The target is a SAP domain-containing protein from a Euryarchaeota archaeon, possibly just one domain of the full protein. Its binding site is a mostly helical surface with a few loop residues, mixing charged, polar and hydrophobic side chains.

Target sequence: MSLASLLETHVKKDDLLKVNKGLGIQARGTKAELTKALLAVTDSSPTRTLTLFNKEVLQQICRKIGSSPTGTKEQLIKRIYSKELRPRK

The binder is a nanobody, which starts as: QVQLVETGGGLVQAGGSLRLSCAASGNISSIDVYGWFRQAPGKQRELVAAIIEDGLTIYADSVKGRFTISRDNTKGSVYLQMNSLKPEDTAVYYCAAGNGGASLDDYDYWGRGTQVTVSS

This is the structural model for those sequences.
């Protein structure tokens, strides 16, 4: 799935708001608007974007996609990328 | 408990460079992320850069290409190399540690900060 779709599906609006506020970017509006603003500053990079969320949010994403929620923040990011975001070519 | 001590701040001319250091001590085995935040007078504290254990990094757009965060695992130190400094980089810079990301609420440990002043 796309990174935008992953965030809109599996991340709470409040967690997107907190990240955007911490970056000093658009921290108001719909979940889709918050996601669009975030991806603009991360150039839609999966690892740069996922790193901006705390470990608990990443664990919740892992549970929702059926991956292990254990381990370090880096391990969680790698699982999310491999499972849902890796480009098909 | 984790204690963070920043060094390396000071006064520098625009276009100059500074290197900030953060020494971490205590029970640091549970720390996944180190970050640098900054706060200018009258403004909110904001993310500058963060680094996770294997060297994945994030940067604020305002510092990309000019600042580099790094970590020395053998010394337990985190660094912020600041090049091409501008007056708008003037702020107190804080080292932070935890399991967070861009939100300052997600960092459990903070240093006292070091002043960086960039003159024109």
């Amino acid at each position: 799935m796309s990174l935008a779709s992953l965030l809109e599906t599996h991340v709470k609006k409040d967690d997107l708001l907190k990240v955007n506020k911490g970056l000093g970017i658009q921290a108001r509006g719909t979940k889709a608007e918050l996601t669009k603003a975030l991806l603009a500053v991360t150039d839609s990079s999966p690892t740069r974007t996922l790193t901006l969320f705390n470990k608990e949010v990443l664990q919740q994403i892992c549970r929702k996609i059926g991956s292990s929620p254990t381990g370090t923040k880096e391990q969680l990011i790698k699982r999310i990328y491999s499972k849902e975001l890796r480009p098909r070519k | 408990q984790v204690q963070l001590v920043e060094t390396g701040g000071g006064l520098v001319q625009a276009g100059g460079s500074l290197r900030l250091s953060c020494a971490a001590s205590g029970n640091i085995s549970s720390i996944d992320v180190y970050g640098w935040f900054r706060q200018a007078p009258g403004k909110q504290r904001e993310l500058v850069a963060a680094i996770i254990e294997d060297g994945l990094t994030i940067y604020a757009d305002s510092v990309k290409g000019r600042f580099t965060i790094s970590r020395d695992n053998t010394k337990g130190s985190v660094y912020l190399q600041m090049n091409s400094l501008k007056p708008e980089d003037t702020a107190v810079y804080y080292c932070a540690a935890g399991n967070g990301g861009a939100s300052l609420d997600d960092y459990d440990y903070w240093g006292r900060g070091t002043q960086v002043t960039v003159s024109s």

Residues are numbered sequentially along each chain, not by an antibody scheme. All structures and outcomes here are computed, and none has been checked by experiment. Each trial mutates the template, meaning the best design so far, and is compared with it.

What does N99Q+G101K do in CDR3? Binder N99 lies against target K55 and shares a backbone hydrogen bond with it, while G101 grazes target T51 through N54 and K73. The result is a large predicted loss, and the variant cannot be placed reliably. Lysine may be too bulky for the glycine's position, though the trial does not separate the mutations.

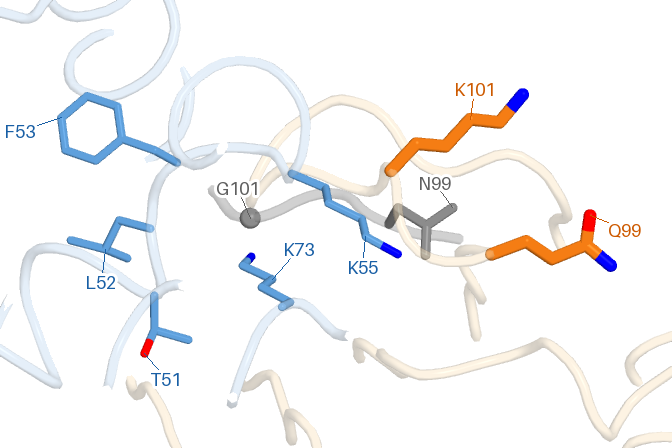
N99Q+G101K is overlaid on the template's pose near target T51, K55 and K73, with old side chains gray, new ones orange and target residues blue. Only one of the repeated predictions is pictured each time, with dashes for its possible hydrogen bonds; the discussion ignores those that don't recur across predictions.

How does G100L fare? The backbone of this CDR3 glycine hydrogen-bonds to target K73. Predicted affinity decreases sharply, and no dependable binding arrangement emerges. The loop probably relies on glycine's small size or its backbone freedom here.

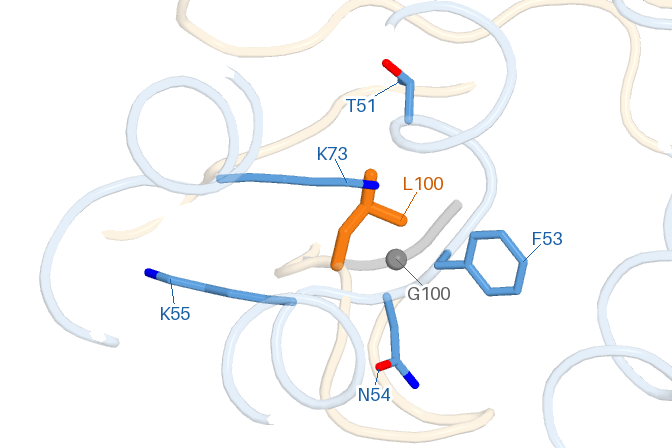
G100L is overlaid on the template's pose beside target N54, K55 and K73.

What follows from I52M+D106H? In CDR2, I52 rests on target E74, and in CDR3, D106 contacts and hydrogen-bonds to target N54. The pair scores far below the template, with its placement uncertain. Losing either the branched shape of isoleucine or the aspartate's hydrogen bond could be responsible.

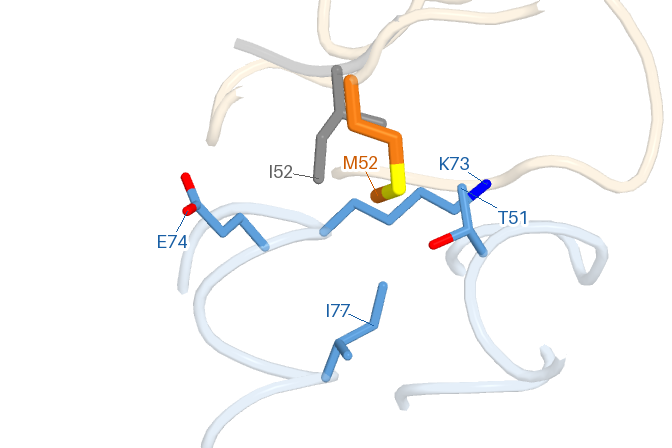
I52M appears on the template's pose with target T51, K73, E74 and I77.

What happens with L104P+D105E? Neither CDR3 residue has a steady contact with the target. This trial brings a large predicted gain and becomes the template. The new residues have no steady contact either, but binder D106 gains a salt bridge to target K18. Proline may restrict the loop to a shape that presents D106 well, although the glutamate could also contribute.

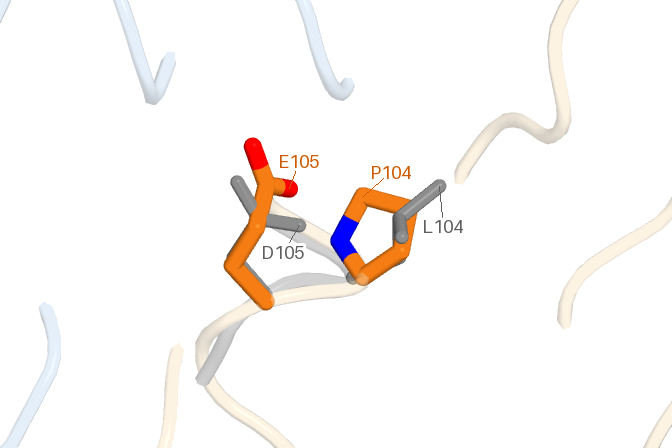
L104P+D105E is shown with no target residue near enough to draw.

Where does L56Y+G101D lead? L56 in CDR2 brushes target T47 and I77, and binder G101 lies lightly against target T51 through N54 and K73. Predicted affinity decreases greatly, leaving no trustworthy pose. Both charges have now accompanied a loss at position 101, which suggests a lack of room, but each came with another mutation.

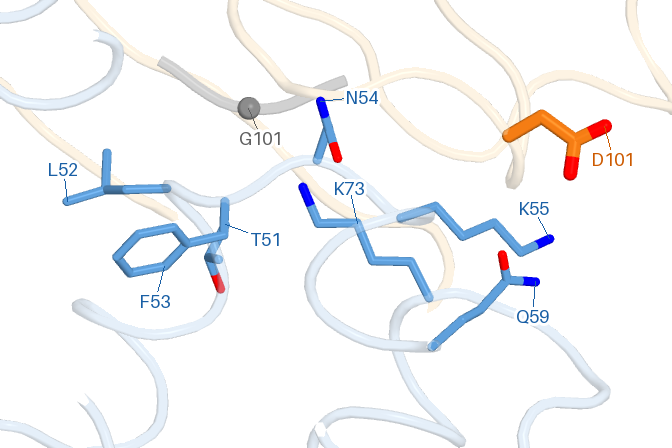
G101D is set on the template's pose among target T51, L52, F53, N54 and K73.

What is the effect of N99H? Binder N99 sits against target K55, their backbones hydrogen-bonded. The variant scores far below the template. Histidine only skims target K55 and K73, and the backbone bond is gone, suggesting that in this sequence the ring displaces the loop.

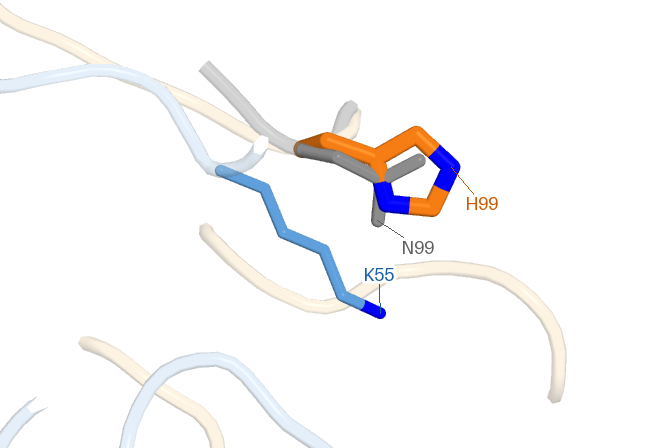
N99H is shown beside target K55.

And what of L56I+N99H+S103A? Binder L56 is just within reach of target T47 and I77, N99 makes its backbone bond to target K55, and S103 leans on target K18. Predicted affinity increases, and all three mutations enter the template. I56 settles against target T47, H99 keeps the contact and backbone bond with K55, and A103 stays on K18. Binder E105 also meets K18, and the starting design's hydrogen bond from binder D32 to the target K73 backbone reappears. Since N99H alone is a large predicted loss, one or both companions probably help the interface accommodate it.

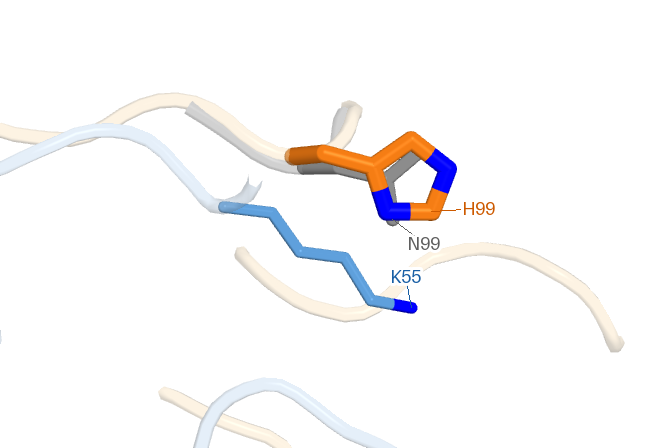
N99H is drawn with target K55.

How does E53P+A102G compare? In CDR2, E53 sits near the likewise negative target E74. Binder A102 nestles against target V19, L23 and L52, with a backbone hydrogen bond to L52. The pair scores above the template and replaces it. P53 has no steady target contact, and G102 retains only the backbone bond. In the framework, L47 now rests on target L23, and K64 is no longer close to the positive target R48. Relief of charge repulsion and a small shift in fit are plausible reasons, with neither mutation isolated.

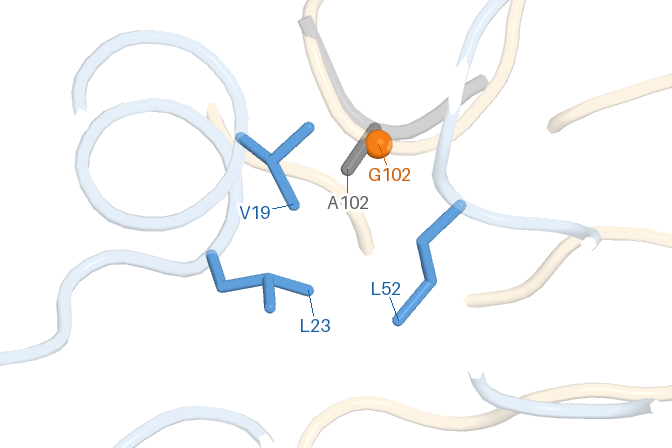
A102G is shown with target V19, L23 and L52.

What comes of I56V+H99D? In this template, binder I56 only grazes target T47 and T51, while H99 contacts target K55 and bonds to its backbone. The outcome is a predicted loss. V56 lies against T47 and D99 preserves both K55 interactions, but binder I52 loses its contact with target T51. That may be the cost, and the new acid forms no salt bridge with K55 to offset it.

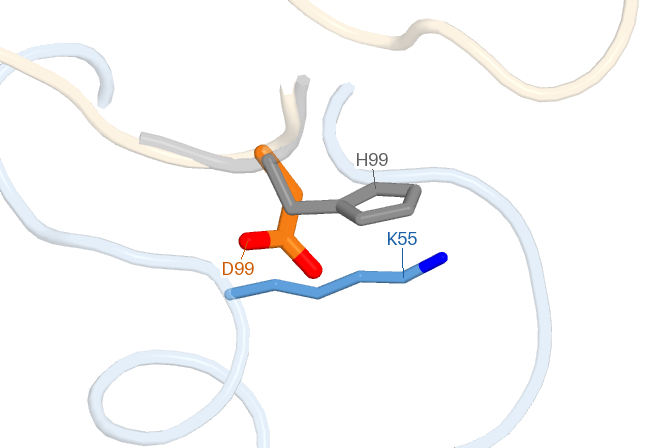
H99D appears next to target K55.

What does V33G+I56A change? V33 in CDR1 lightly touches target K73, as binder I56 does target T47 and T51. Predicted affinity decreases steeply, and the complex has no reliable arrangement. These branched side chains may support their loops despite little direct contact, and glycine could make CDR1 too flexible.

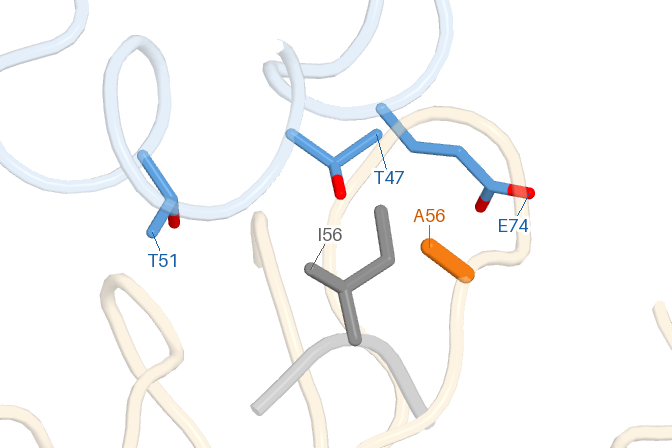
I56A is shown near target T47, T51 and E74.

How does the design respond to V33I? The binder's valine makes only glancing contact with target K73. This mutation gives a predicted gain and is carried forward. I33 lightly reaches target T51 as well as K73, and binder I56 now presses against target R48. The extra carbon may fill a little space and settle the neighboring CDR2.

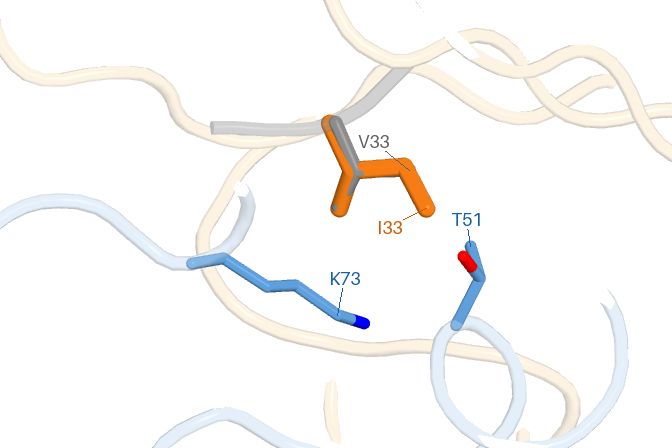
V33I is drawn with target T51 and K73.

What about A103L? The CDR3 alanine rests on target K18. Leucine scores below the template. It reaches target V19 too, but binder L47 loses its backbone hydrogen bond to target G22 and its contact with L23. Binder I56 also leaves target R48, and binder D54 comes up against the negative target E74. The larger side chain seems to shift the whole nanobody, so a local contact comes at a wider cost.

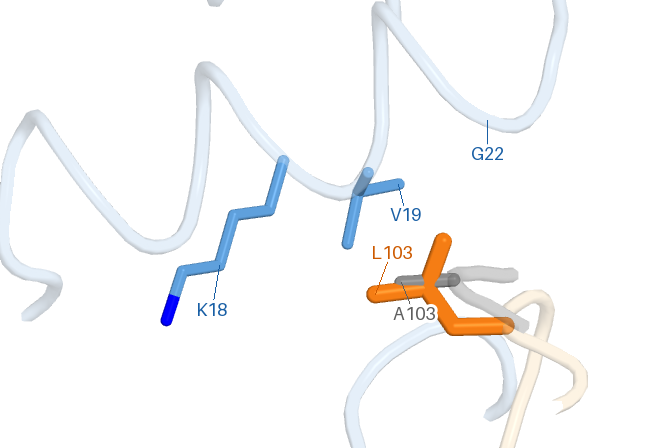
A103L is shown with target K18, V19 and G22.

Where does I58V+G100S stand? I58 in CDR2 lies across target R48, T51 and L52, and the binder's G100 backbone bonds to target K73. There is a large predicted loss, with no convincing pose. The earlier G100L trial casts suspicion on the serine, but shortening I58 may also remove useful packing.

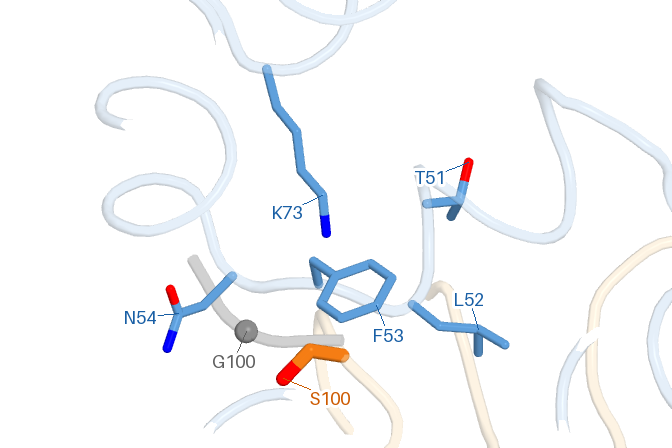
G100S appears among target T51, L52, F53, N54 and K73.

What results from D54N+G100A+D106E? Binder D54 skims target E74, and G100 bonds to target K73. Binder D106 lies against target K18 and N54, with a salt bridge to the first and a hydrogen bond to the second. The variant scores far below the template and cannot be positioned with confidence. Even a methyl group may be too much at position 100, or the longer acid at 106 may misalign with its partners.

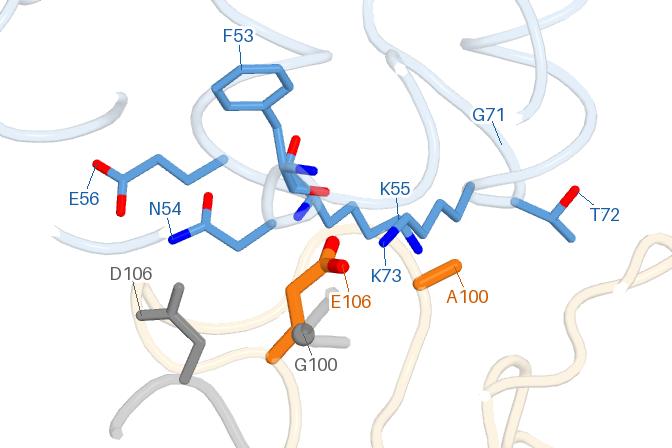
G100A+D106E is overlaid on the template's pose near target N54, K55 and K73.

How does D32S+G100R turn out? D32 in CDR1 contacts target K55, T72 and K73, forming a salt bridge with K55 and a hydrogen bond to the K73 backbone. Binder G100 also bonds to K73. Predicted affinity decreases sharply, and the placement is unresolved. Removing an acid and adding a bulky positive residue beside two target lysines probably harms both charge balance and fit.

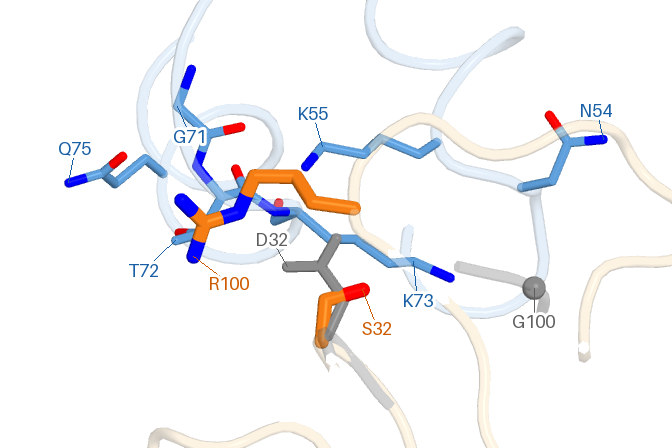
D32S+G100R is set on the template's pose beside target K55, T72 and K73.

What does D54S do? This CDR2 aspartate sits at the edge of contact with target E74. Predicted affinity is essentially unchanged, and the template stays. Serine hydrogen-bonds to E74, but packing is lost between binder I56 and target R48 and between binder D106 and target K18. These changes may cancel out.

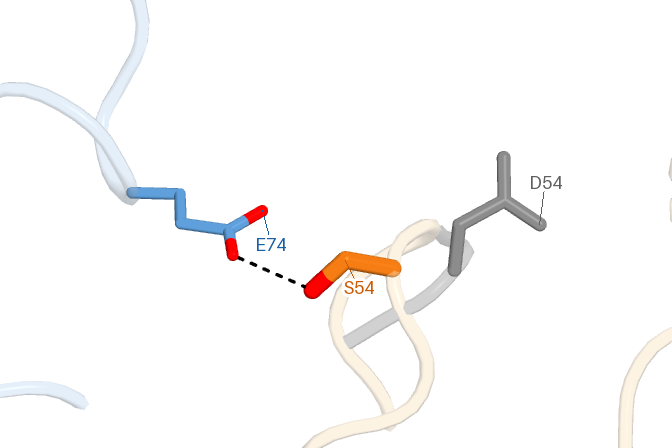
D54S is shown beside target E74.

How does G100L behave in the current template? The binder's glycine still bonds through its backbone to target K73. Once more the predicted loss is large and no reliable pose appears. The same result in two backgrounds suggests a local need for glycine.

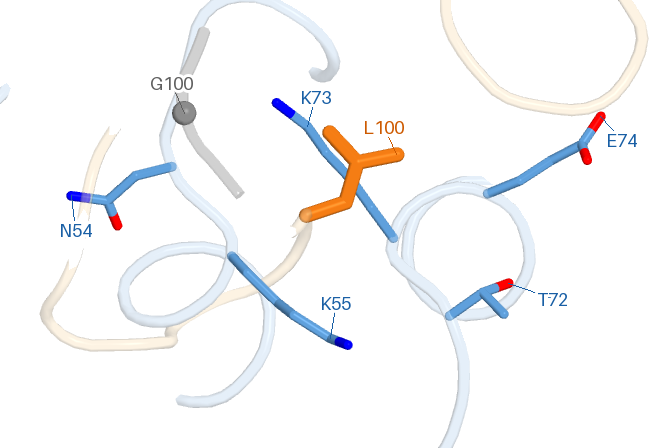
G100L is overlaid on the template's pose with target N54, K55, T72 and K73.

What happens with D32L+A103V? Binder D32 holds its salt bridge to target K55 and its hydrogen bond to the K73 backbone, while A103 rests on target K18. The pair scores far below the template, with no clear binding arrangement. Leucine's side chain can make neither polar interaction, and valine may crowd position 103, so either mutation could contribute.

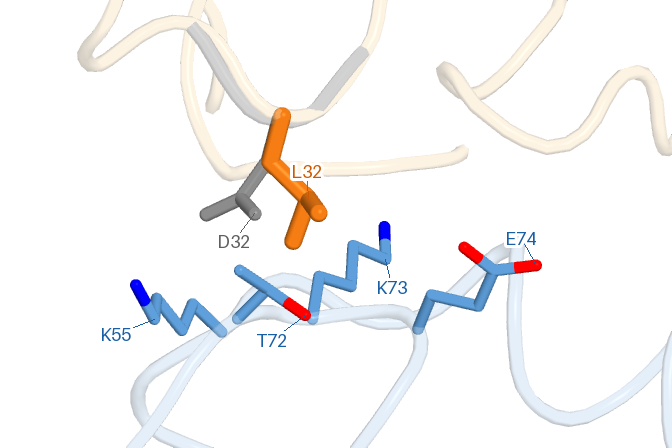
D32L appears on the template's pose near target K55, T72, K73 and E74.

The best design overall is the template established by V33I. It carries V33I+E53P+L56I+N99H+A102G+S103A+L104P+D105E, scores far above the start and has a confidently predicted interface.

Final sequence: QVQLVETGGGLVQAGGSLRLSCAASGNISSIDIYGWFRQAPGKQRELVAAIIPDGITIYADSVKGRFTISRDNTKGSVYLQMNSLKPEDTAVYYCAAGHGGGAPEDYDYWGRGTQVTVSS

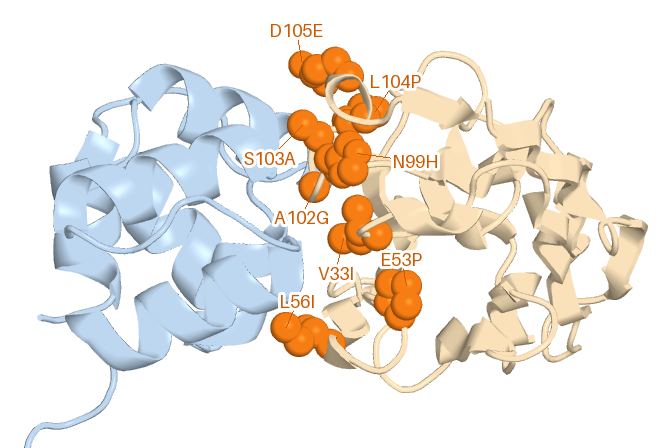
The whole final complex shows the target in pale blue and the binder in pale orange, with side chains that differ from the start as orange spheres.

Against this target, the predictions favor acids placed to meet its lysines. Binder D32 pairs with target K55 and bonds to the K73 backbone, while binder D106 pairs with target K18 and bonds to N54. In CDR2, they favor branched hydrophobic side chains, with I52, I56 and I58 covering target T47, R48, T51, L52 and E74, and in CDR1 they prefer isoleucine to valine at 33. The framework extends the interface, with binder Q44 on target K21, L47 on target G22 and L23, D61 on target V41, and K64 in a salt bridge with target D43.

In CDR3, the predictions favor a close backbone approach, with binder positions 99, 100 and 102 hydrogen-bonding to target K55, K73 and L52, respectively. Small residues suit 100 through 103, with the clearest evidence for glycine at 100. Histidine at 99 depends on the surrounding sequence, and P104 together with E105 appears to help through loop shape. The predictions argue against replacing G100 or adding bulk at 103. More tentatively, since these changes come in combinations, they also disfavor replacing G101, D32 or D106, trimming the branched residues at 33, 56 and 58, and bringing an acid close to target E74.